The target was a RusA-like crossover junction endodeoxyribonuclease from Actinomyces, possibly a single domain of it.

Target sequence: MTTNAITTGAGVLVWEAPMRLAAADVLTGNGRDGRREKIRKTRAIRTVAEATARYRRAPHLHRARIVIGVDYPDRRRRDIHNLHWTVKPLVDGLTRAGLLPDDDDRHLDGITLQPSGRLSPKILGQRTYTFHIHVYQEPQP

The site combined helical surface, a strand and a loop, and the binder was a 115-residue nanobody.

Starting sequence: QLQLVESGGGLVQAGGSMRLSCAASRNIGFFYMGWHRQAPGKQRELVAKILVLSTSYADSVKGRFTISRDNTKNTVYLQMNSLKVEDTAVYYCAALHSSEVFEYWGQGTQVTVSS

Modelled complex:
Amino acid sequence: MTTNAITTGAGVLVWEAPMRLAAADVLTGNGRDGRREKIRKTRAIRTVAEATARYRRAPHLHRARIVIGVDYPDRRRRDIHNLHWTVKPLVDGLTRAGLLPDDDDRHLDGITLQPSGRLSPKILGQRTYTFHIHVYQEPQP
Amino acid sequence: QLQLVESGGGLVQAGGSMRLSCAASRNIGFFYMGWHRQAPGKQRELVAKILVLSTSYADSVKGRFTISRDNTKNTVYLQMNSLKVEDTAVYYCAALHSSEVFEYWGQGTQVTVSS
Repeated sequence: MTTNAITTGAGVLVWEAPMRLAAADVLTGNGRDGRREKIRKTRAIRTVAEATARYRRAPHLHRARIVIGVDYPDRRRRDIHNLHWTVKPLVDGLTRAGLLPDDDDRHLDGITLQPSGRLSPKILGQRTYTFHIHVYQEPQP
Repeated sequence: QLQLVESGGGLVQAGGSMRLSCAASRNIGFFYMGWHRQAPGKQRELVAKILVLSTSYADSVKGRFTISRDNTKNTVYLQMNSLKVEDTAVYYCAALHSSEVFEYWGQGTQVTVSS
């Protein structure tokens, strides 16, 4: 490796940050949360993501691709697609911090959500998920 | 960097109530927050914590103490009800964001519960 920047075939990594949530605060769409609780969690996730982006000085881009690696709290099998309930407000929060003007198709080339293969640590005795956010800017030919 | 300042401590009779406040120097929306206490001759112990929405408490205070926060005021609270002499301690506010341990600490506020 000749630099700290990680280049994929689609673009250049321009920003990354971890975002950690207690397992109880993650939305998976499993049906155990009532409507009020889902709304509270959605707002909380969005707020934490916005604050993370501002604190870690996320760039202001016209277009980006986002890749999120997920550290689970344990090795149980899970359907990663259920985490889109958490990823939606997460990306909304990044957009509110100014990462993109809007999170529609004109500005967001895509969101890839994948397991990282690592486990998330307990924080203060509570099980957590860690979302490793990677933001790529597409180069021009 | 984050600066934390506790207030609201003092003398209170057993069975009484008291609310501690912890003012932060900047937005705390992405910080995990906790209250610790240290009685004379004892080790510092975590009393309550809040990770985004999830709260937890030491067994000795469960049902009596409530942690909450107001992100618009950058303030964390500890509501202490049904106070006991054993709750006498210096109470510290603490914060972390990406570490596995608390990184930022206030100077503490004394709580004294008289019988």

Numbering runs sequentially along each chain, without an antibody scheme. On the target, the helices included Asp25, Ala44, Val48, Tyr55 and Arg56, the strand held Arg20, and the loop carried Ile123, Leu124 and Gln126. Every structure and every effect on binding was computed rather than measured. Each step made replacements in the incumbent, the best binder so far.

## Step 1: Gly29Trp

Gly29, in the binder's CDR1 loop, only grazed target Val48 and Ala51. When Gly29Trp was introduced, predicted binding declined. The variant could not be placed reliably on the target, leaving the cause unknown.

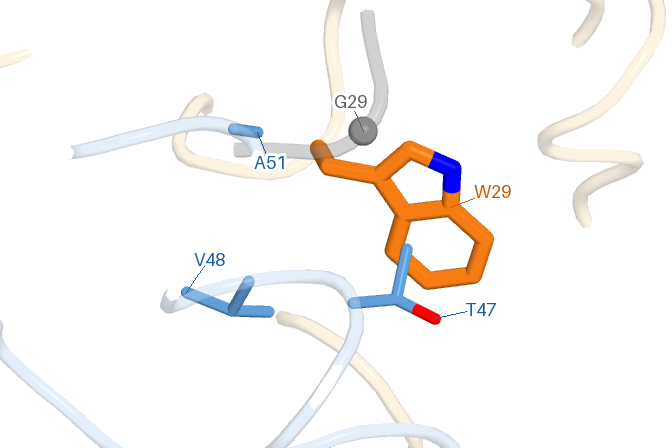
Gly29Trp near target Thr47, Val48 and Ala51, with the old residue gray, the new one orange and the target blue. The close-ups each come from a single predicted structure, whose polar contacts are dashed; the text counts only contacts that most of the models share.

## Step 2: Tyr32Phe+Ser98Arg

Binder Tyr32 hydrogen-bonded to the backbone of target Arg20 and rested against Ile123, while Ser98 in CDR3 brushed target Arg20 and Arg56. As a result of the pair, predicted affinity was lost. No dependable pose emerged, but an arginine near two target arginines may have been repelled.

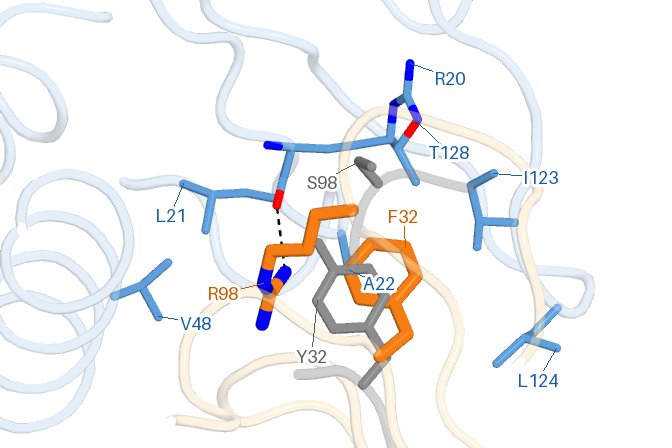
Tyr32Phe+Ser98Arg, with target Arg20, Leu21 and Ile123.

## Step 3: Gly29Phe+Ser99Asp

Binder Gly29 lay at the edge of target Val48 and Ala51, and binder Ser99 scarcely reached target Ile123. The computed effect of replacing both was detrimental. With the pose uncertain, neither replacement could be singled out.

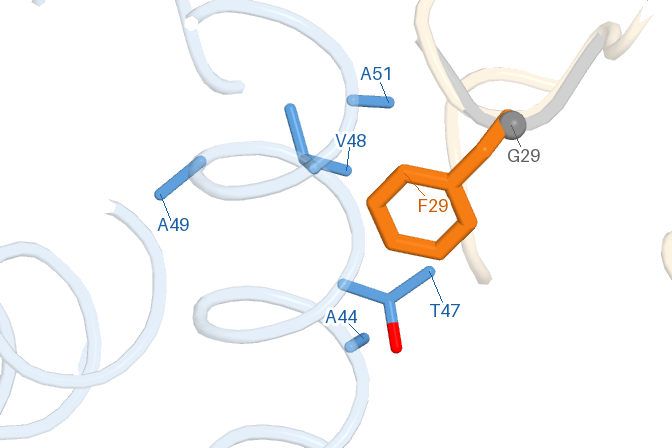
Gly29Phe overlaid on the earlier pose, near target Ala44, Thr47 and Val48.

## Step 4: Ser99Met

Binder Ser99, marginally in contact with target Ile123, was now replaced alone. For the Ser99Met variant, modelled binding deteriorated. No trustworthy structure showed why.

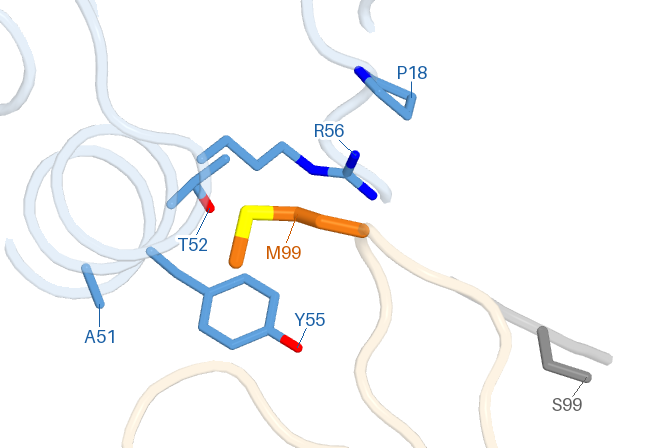
Ser99Met overlaid on the earlier pose, near target Pro18, Tyr55 and Arg56.

## Step 5: Tyr32Gln+Ser56Thr

Binder Tyr32 spanned target Arg20 and Ile123, while Ser56 in CDR2 skimmed target Gln126. With both replacements included, the binder was predicted to underperform the incumbent. Losing the aromatic ring may have cost packing, though the second replacement and an unresolved pose left that unproven.

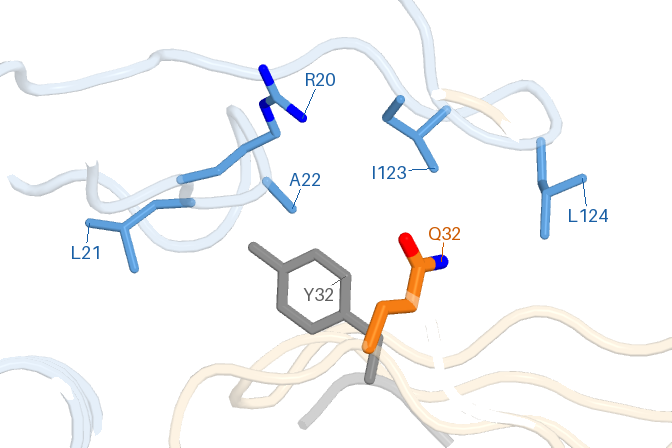
Tyr32Gln beside target Arg20, Ile123 and Leu124.

## Step 6: Gly29Ile

A branched hydrophobic residue replaced binder Gly29, which lightly touched target Val48 and Ala51. With Gly29Ile, the complex was expected to be less stable. No reliable contacts explained this, and the starting design remained the incumbent.

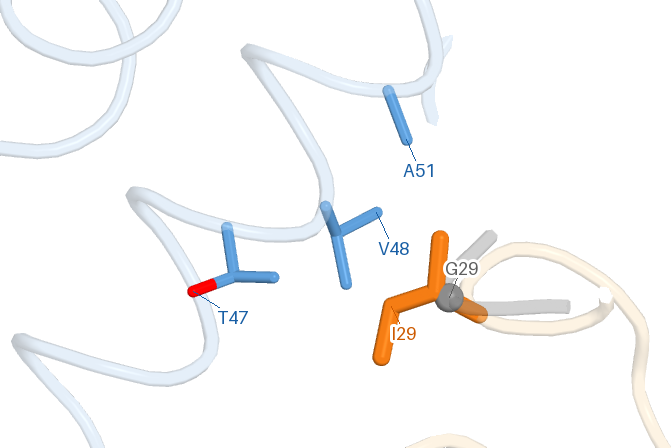
Gly29Ile beside target Thr47, Val48 and Ala51.

## Step 7: Tyr32Phe

This replacement removed only the hydroxyl of binder Tyr32, the residue that bonded to the target's Arg20 backbone and leaned on Ile123. When Tyr32Phe was introduced alone, predicted binding improved, and it was carried forward.

Phe32 packed against target Arg20 and Ile123 without the hydrogen bond. Binder Val52 gained contact with target Leu21, while binder Leu51 lost target Ile123. Burying a hydroxyl means stripping away its water, and the bond perhaps had not repaid that cost. The result also implicated Ser98Arg in the loss at step 2.

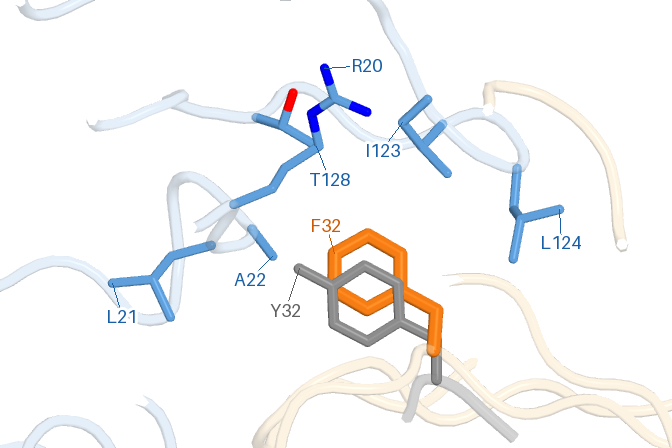
Tyr32Phe among target Arg20, Leu21 and Ile123.

## Step 8: Val52Tyr+Leu53Asn

Binder Val52 sat against target Leu21, Ala44 and Val48. Its neighbour Leu53 lay along target Arg40, Lys41 and Ala44, with its backbone bonded to Asp25. As a result of the pair, much predicted affinity was lost. No credible pose remained, but a bulky ring and a polar amide plausibly disrupted snug aliphatic packing.

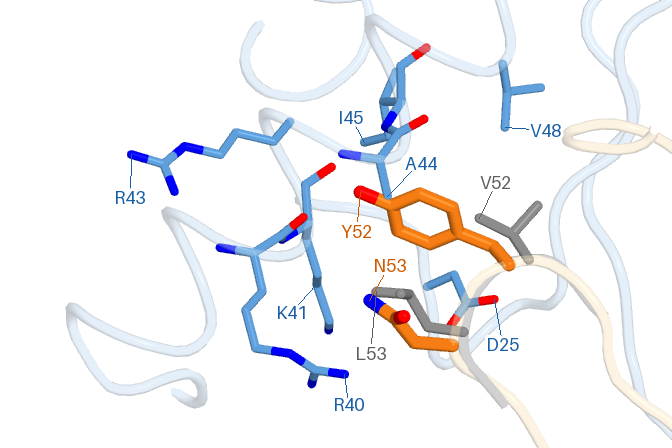
Val52Tyr+Leu53Asn overlaid on the earlier pose, near target Asp25, Lys41, Ala44 and Val48.

## Step 9: Val52Ala+Glu100Arg

Binder Val52 touched target Leu21, Ala44 and Val48, and binder Glu100 lay against target Pro121 and Ile123. The computed effect of these replacements was strongly detrimental. The binder's placement was uncertain, and reduced packing, the charge reversal or both could have been responsible.

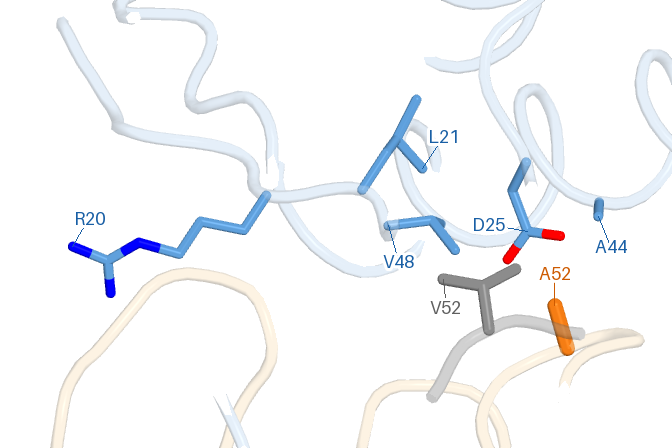
Val52Ala near target Leu21, Ala44 and Val48.

## Step 10: Ser99Met

In the Phe32 incumbent, binder Ser99 grazed target Arg20 and Ile123. For the Ser99Met variant, predicted binding deteriorated, again without an interpretable pose. Losses in two backgrounds suggested that methionine suited this position less well than small, polar serine.

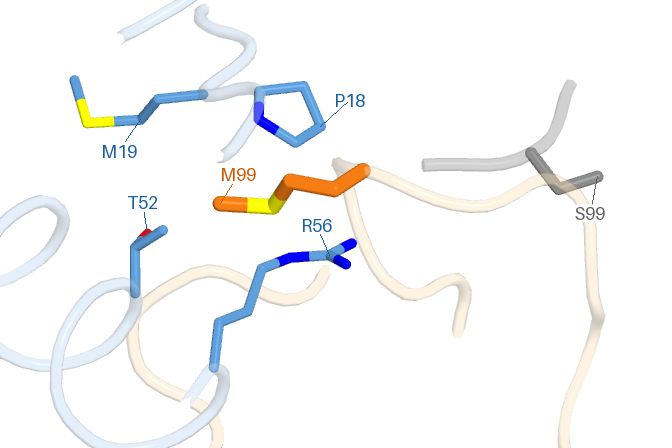
Ser99Met overlaid on the earlier pose, near target Pro18, Met19 and Arg56.

## Step 11: Gly29Trp+Ser98Asp

Binder Gly29 still hardly met target Val48 and Ala51, while binder Ser98 now hydrogen-bonded to target Arg56. With this pair included, the binder was predicted to outbind the incumbent by a wide margin, and both replacements were kept.

Trp29 covered target Ala44 and Thr47, and Asp98 formed a salt bridge with target Arg56. Binder Phe30 also reached that arginine, while binder Val52 lost target Leu21. Added helix packing and complementary charge may both have helped. Since Gly29Trp alone had hurt the starting design, its value probably depended on the surrounding sequence.

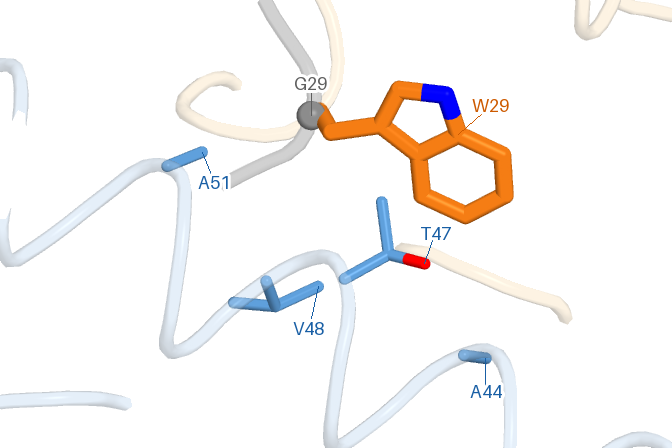
Gly29Trp beside target Ala44, Thr47, Val48 and Ala51.

## Step 12: Ser56Gly

Binder Ser56 made only glancing contact with target Gln126. Once the binder acquired Ser56Gly, the complex was expected to be more stable, and the variant became the incumbent. Gly56 had no persistent target partner, so contacts did not explain the gain.

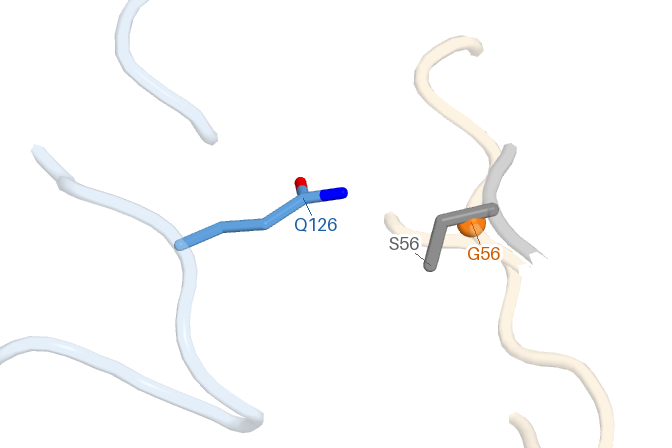
Ser56Gly near target Gln126.

## Step 13: Leu96Ile+Ser99Met

Binder Leu96 pressed against target Ile123 and Leu124, while binder Ser99 brushed target Arg20 and Ile123. When both were replaced, predicted binding declined sharply.

Ile96 retained only target Ile123, which Met99 scarcely reached. Binder Phe30 and Phe31 lost target Arg56 and Tyr55, respectively. Isoleucine branches closer to the backbone and may have fitted the loop less well, but Ser99Met had already been unfavorable alone.

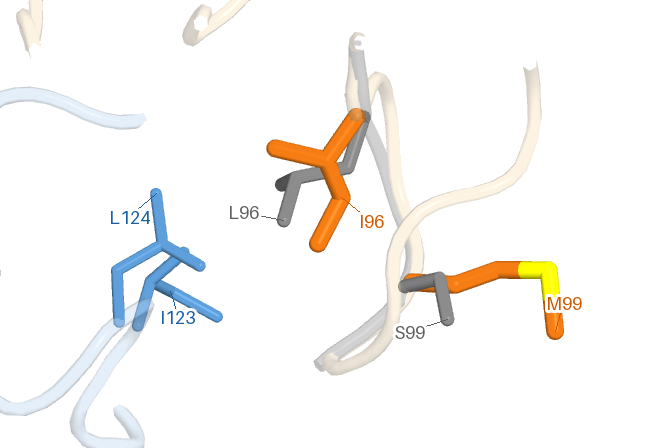
Leu96Ile+Ser99Met beside target Ile123 and Leu124.

## Step 14: Ser54Met

Binder Ser54 hydrogen-bonded to target Asp25 through both backbone and side chain. As a result of Ser54Met, predicted affinity was lost. Met54 kept the backbone bond and added packing against target Ala22, Ala24 and Gln126, which apparently did not compensate for depriving the aspartate of a hydroxyl partner.

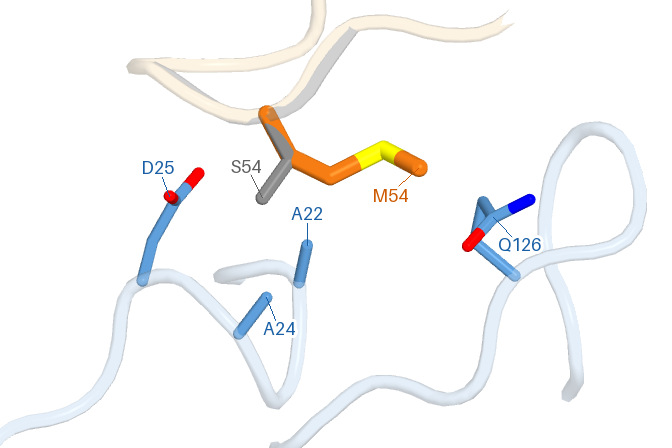
Ser54Met among target Ala22, Ala24, Asp25 and Gln126.

## Step 15: Phe30Pro+Asp98Ser

Binder Phe30 covered target Ala51, Thr52, Tyr55 and Arg56, and binder Asp98 held the salt bridge to that arginine. The computed effect of the pair was favorable, and both replacements were carried forward.

Pro30 kept those partners except Arg56. Ser98 hydrogen-bonded to target Arg56 and, through its own backbone, to Arg20. Binder Trp29, Phe32 and framework Leu46 gained target Val48, Leu21 and Leu124, respectively. Proline may have stiffened CDR1 while serine let CDR3 settle against the strand, but their contributions could not be separated.

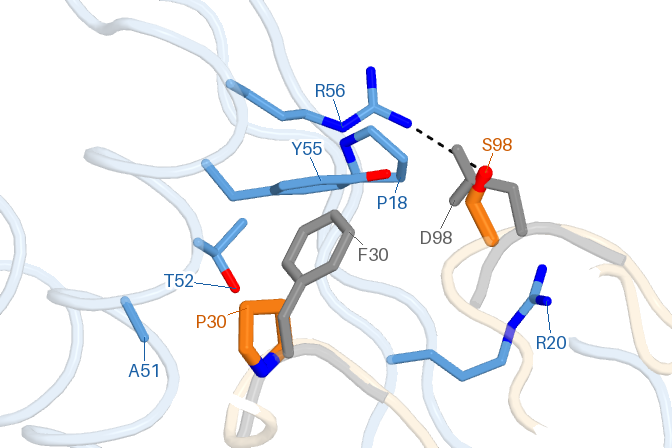
Phe30Pro+Asp98Ser with target Arg20, Ala51, Thr52, Tyr55 and Arg56.

## Step 16: Gly56Ser

Binder Gly56, which had no lasting target contact, was returned to serine. For this variant, predicted binding persisted essentially unchanged, and the incumbent kept glycine. Ser56 hydrogen-bonded to target Gln126, but binder Trp29 lost target Ala44 and binder Phe32 lost target Leu21, possibly offsetting the new bond.

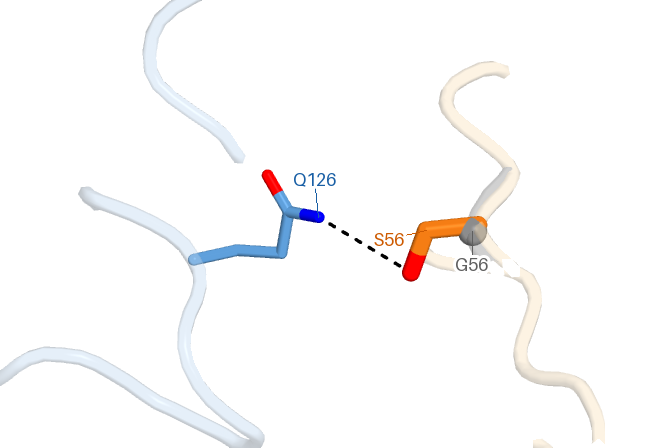
Gly56Ser near target Gln126.

The best design was the incumbent from step 15, carrying Gly29Trp+Phe30Pro+Tyr32Phe+Ser56Gly. Its interface was modelled with confidence, and it was predicted to bind far better than the starting design.

Final sequence: QLQLVESGGGLVQAGGSMRLSCAASRNIWPFFMGWHRQAPGKQRELVAKILVLSTGYADSVKGRFTISRDNTKNTVYLQMNSLKVEDTAVYYCAALHSSEVFEYWGQGTQVTVSS

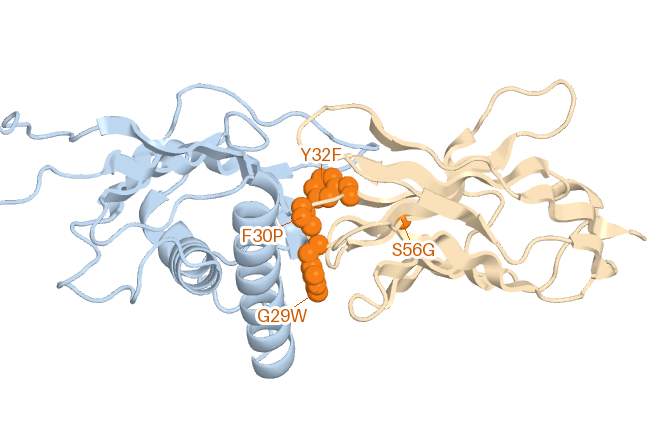
The final complex, with the target pale blue, the binder pale orange and the side chains that differ from the start as orange spheres.

Overall, the predictions favored broad nonpolar packing supported by hydrogen bonds. In CDR1, that meant Trp29 and Pro30 against the target helix from Ala44 to Tyr55, although each succeeded only in a paired replacement, and a plain aromatic ring at 32 between the target's strand and Ile123. In CDR2, they favored aliphatic Val52 and Leu53, a serine at 54 for target Asp25, and a small residue at 56. In CDR3, Leu96, Glu100 and Phe102 covered the target loop, while Ser98 and Ser99 offered small polar partners to the target's arginines, with no salt bridge required at 98.

The predictions argued against methionine at binder positions 54 and 99, arginine at 98, and enlarging Gly29 alone in the starting sequence. On the weaker evidence of paired replacements, they also discouraged removing the ring at 32 or disturbing Val52, Leu53, Leu96 and Glu100.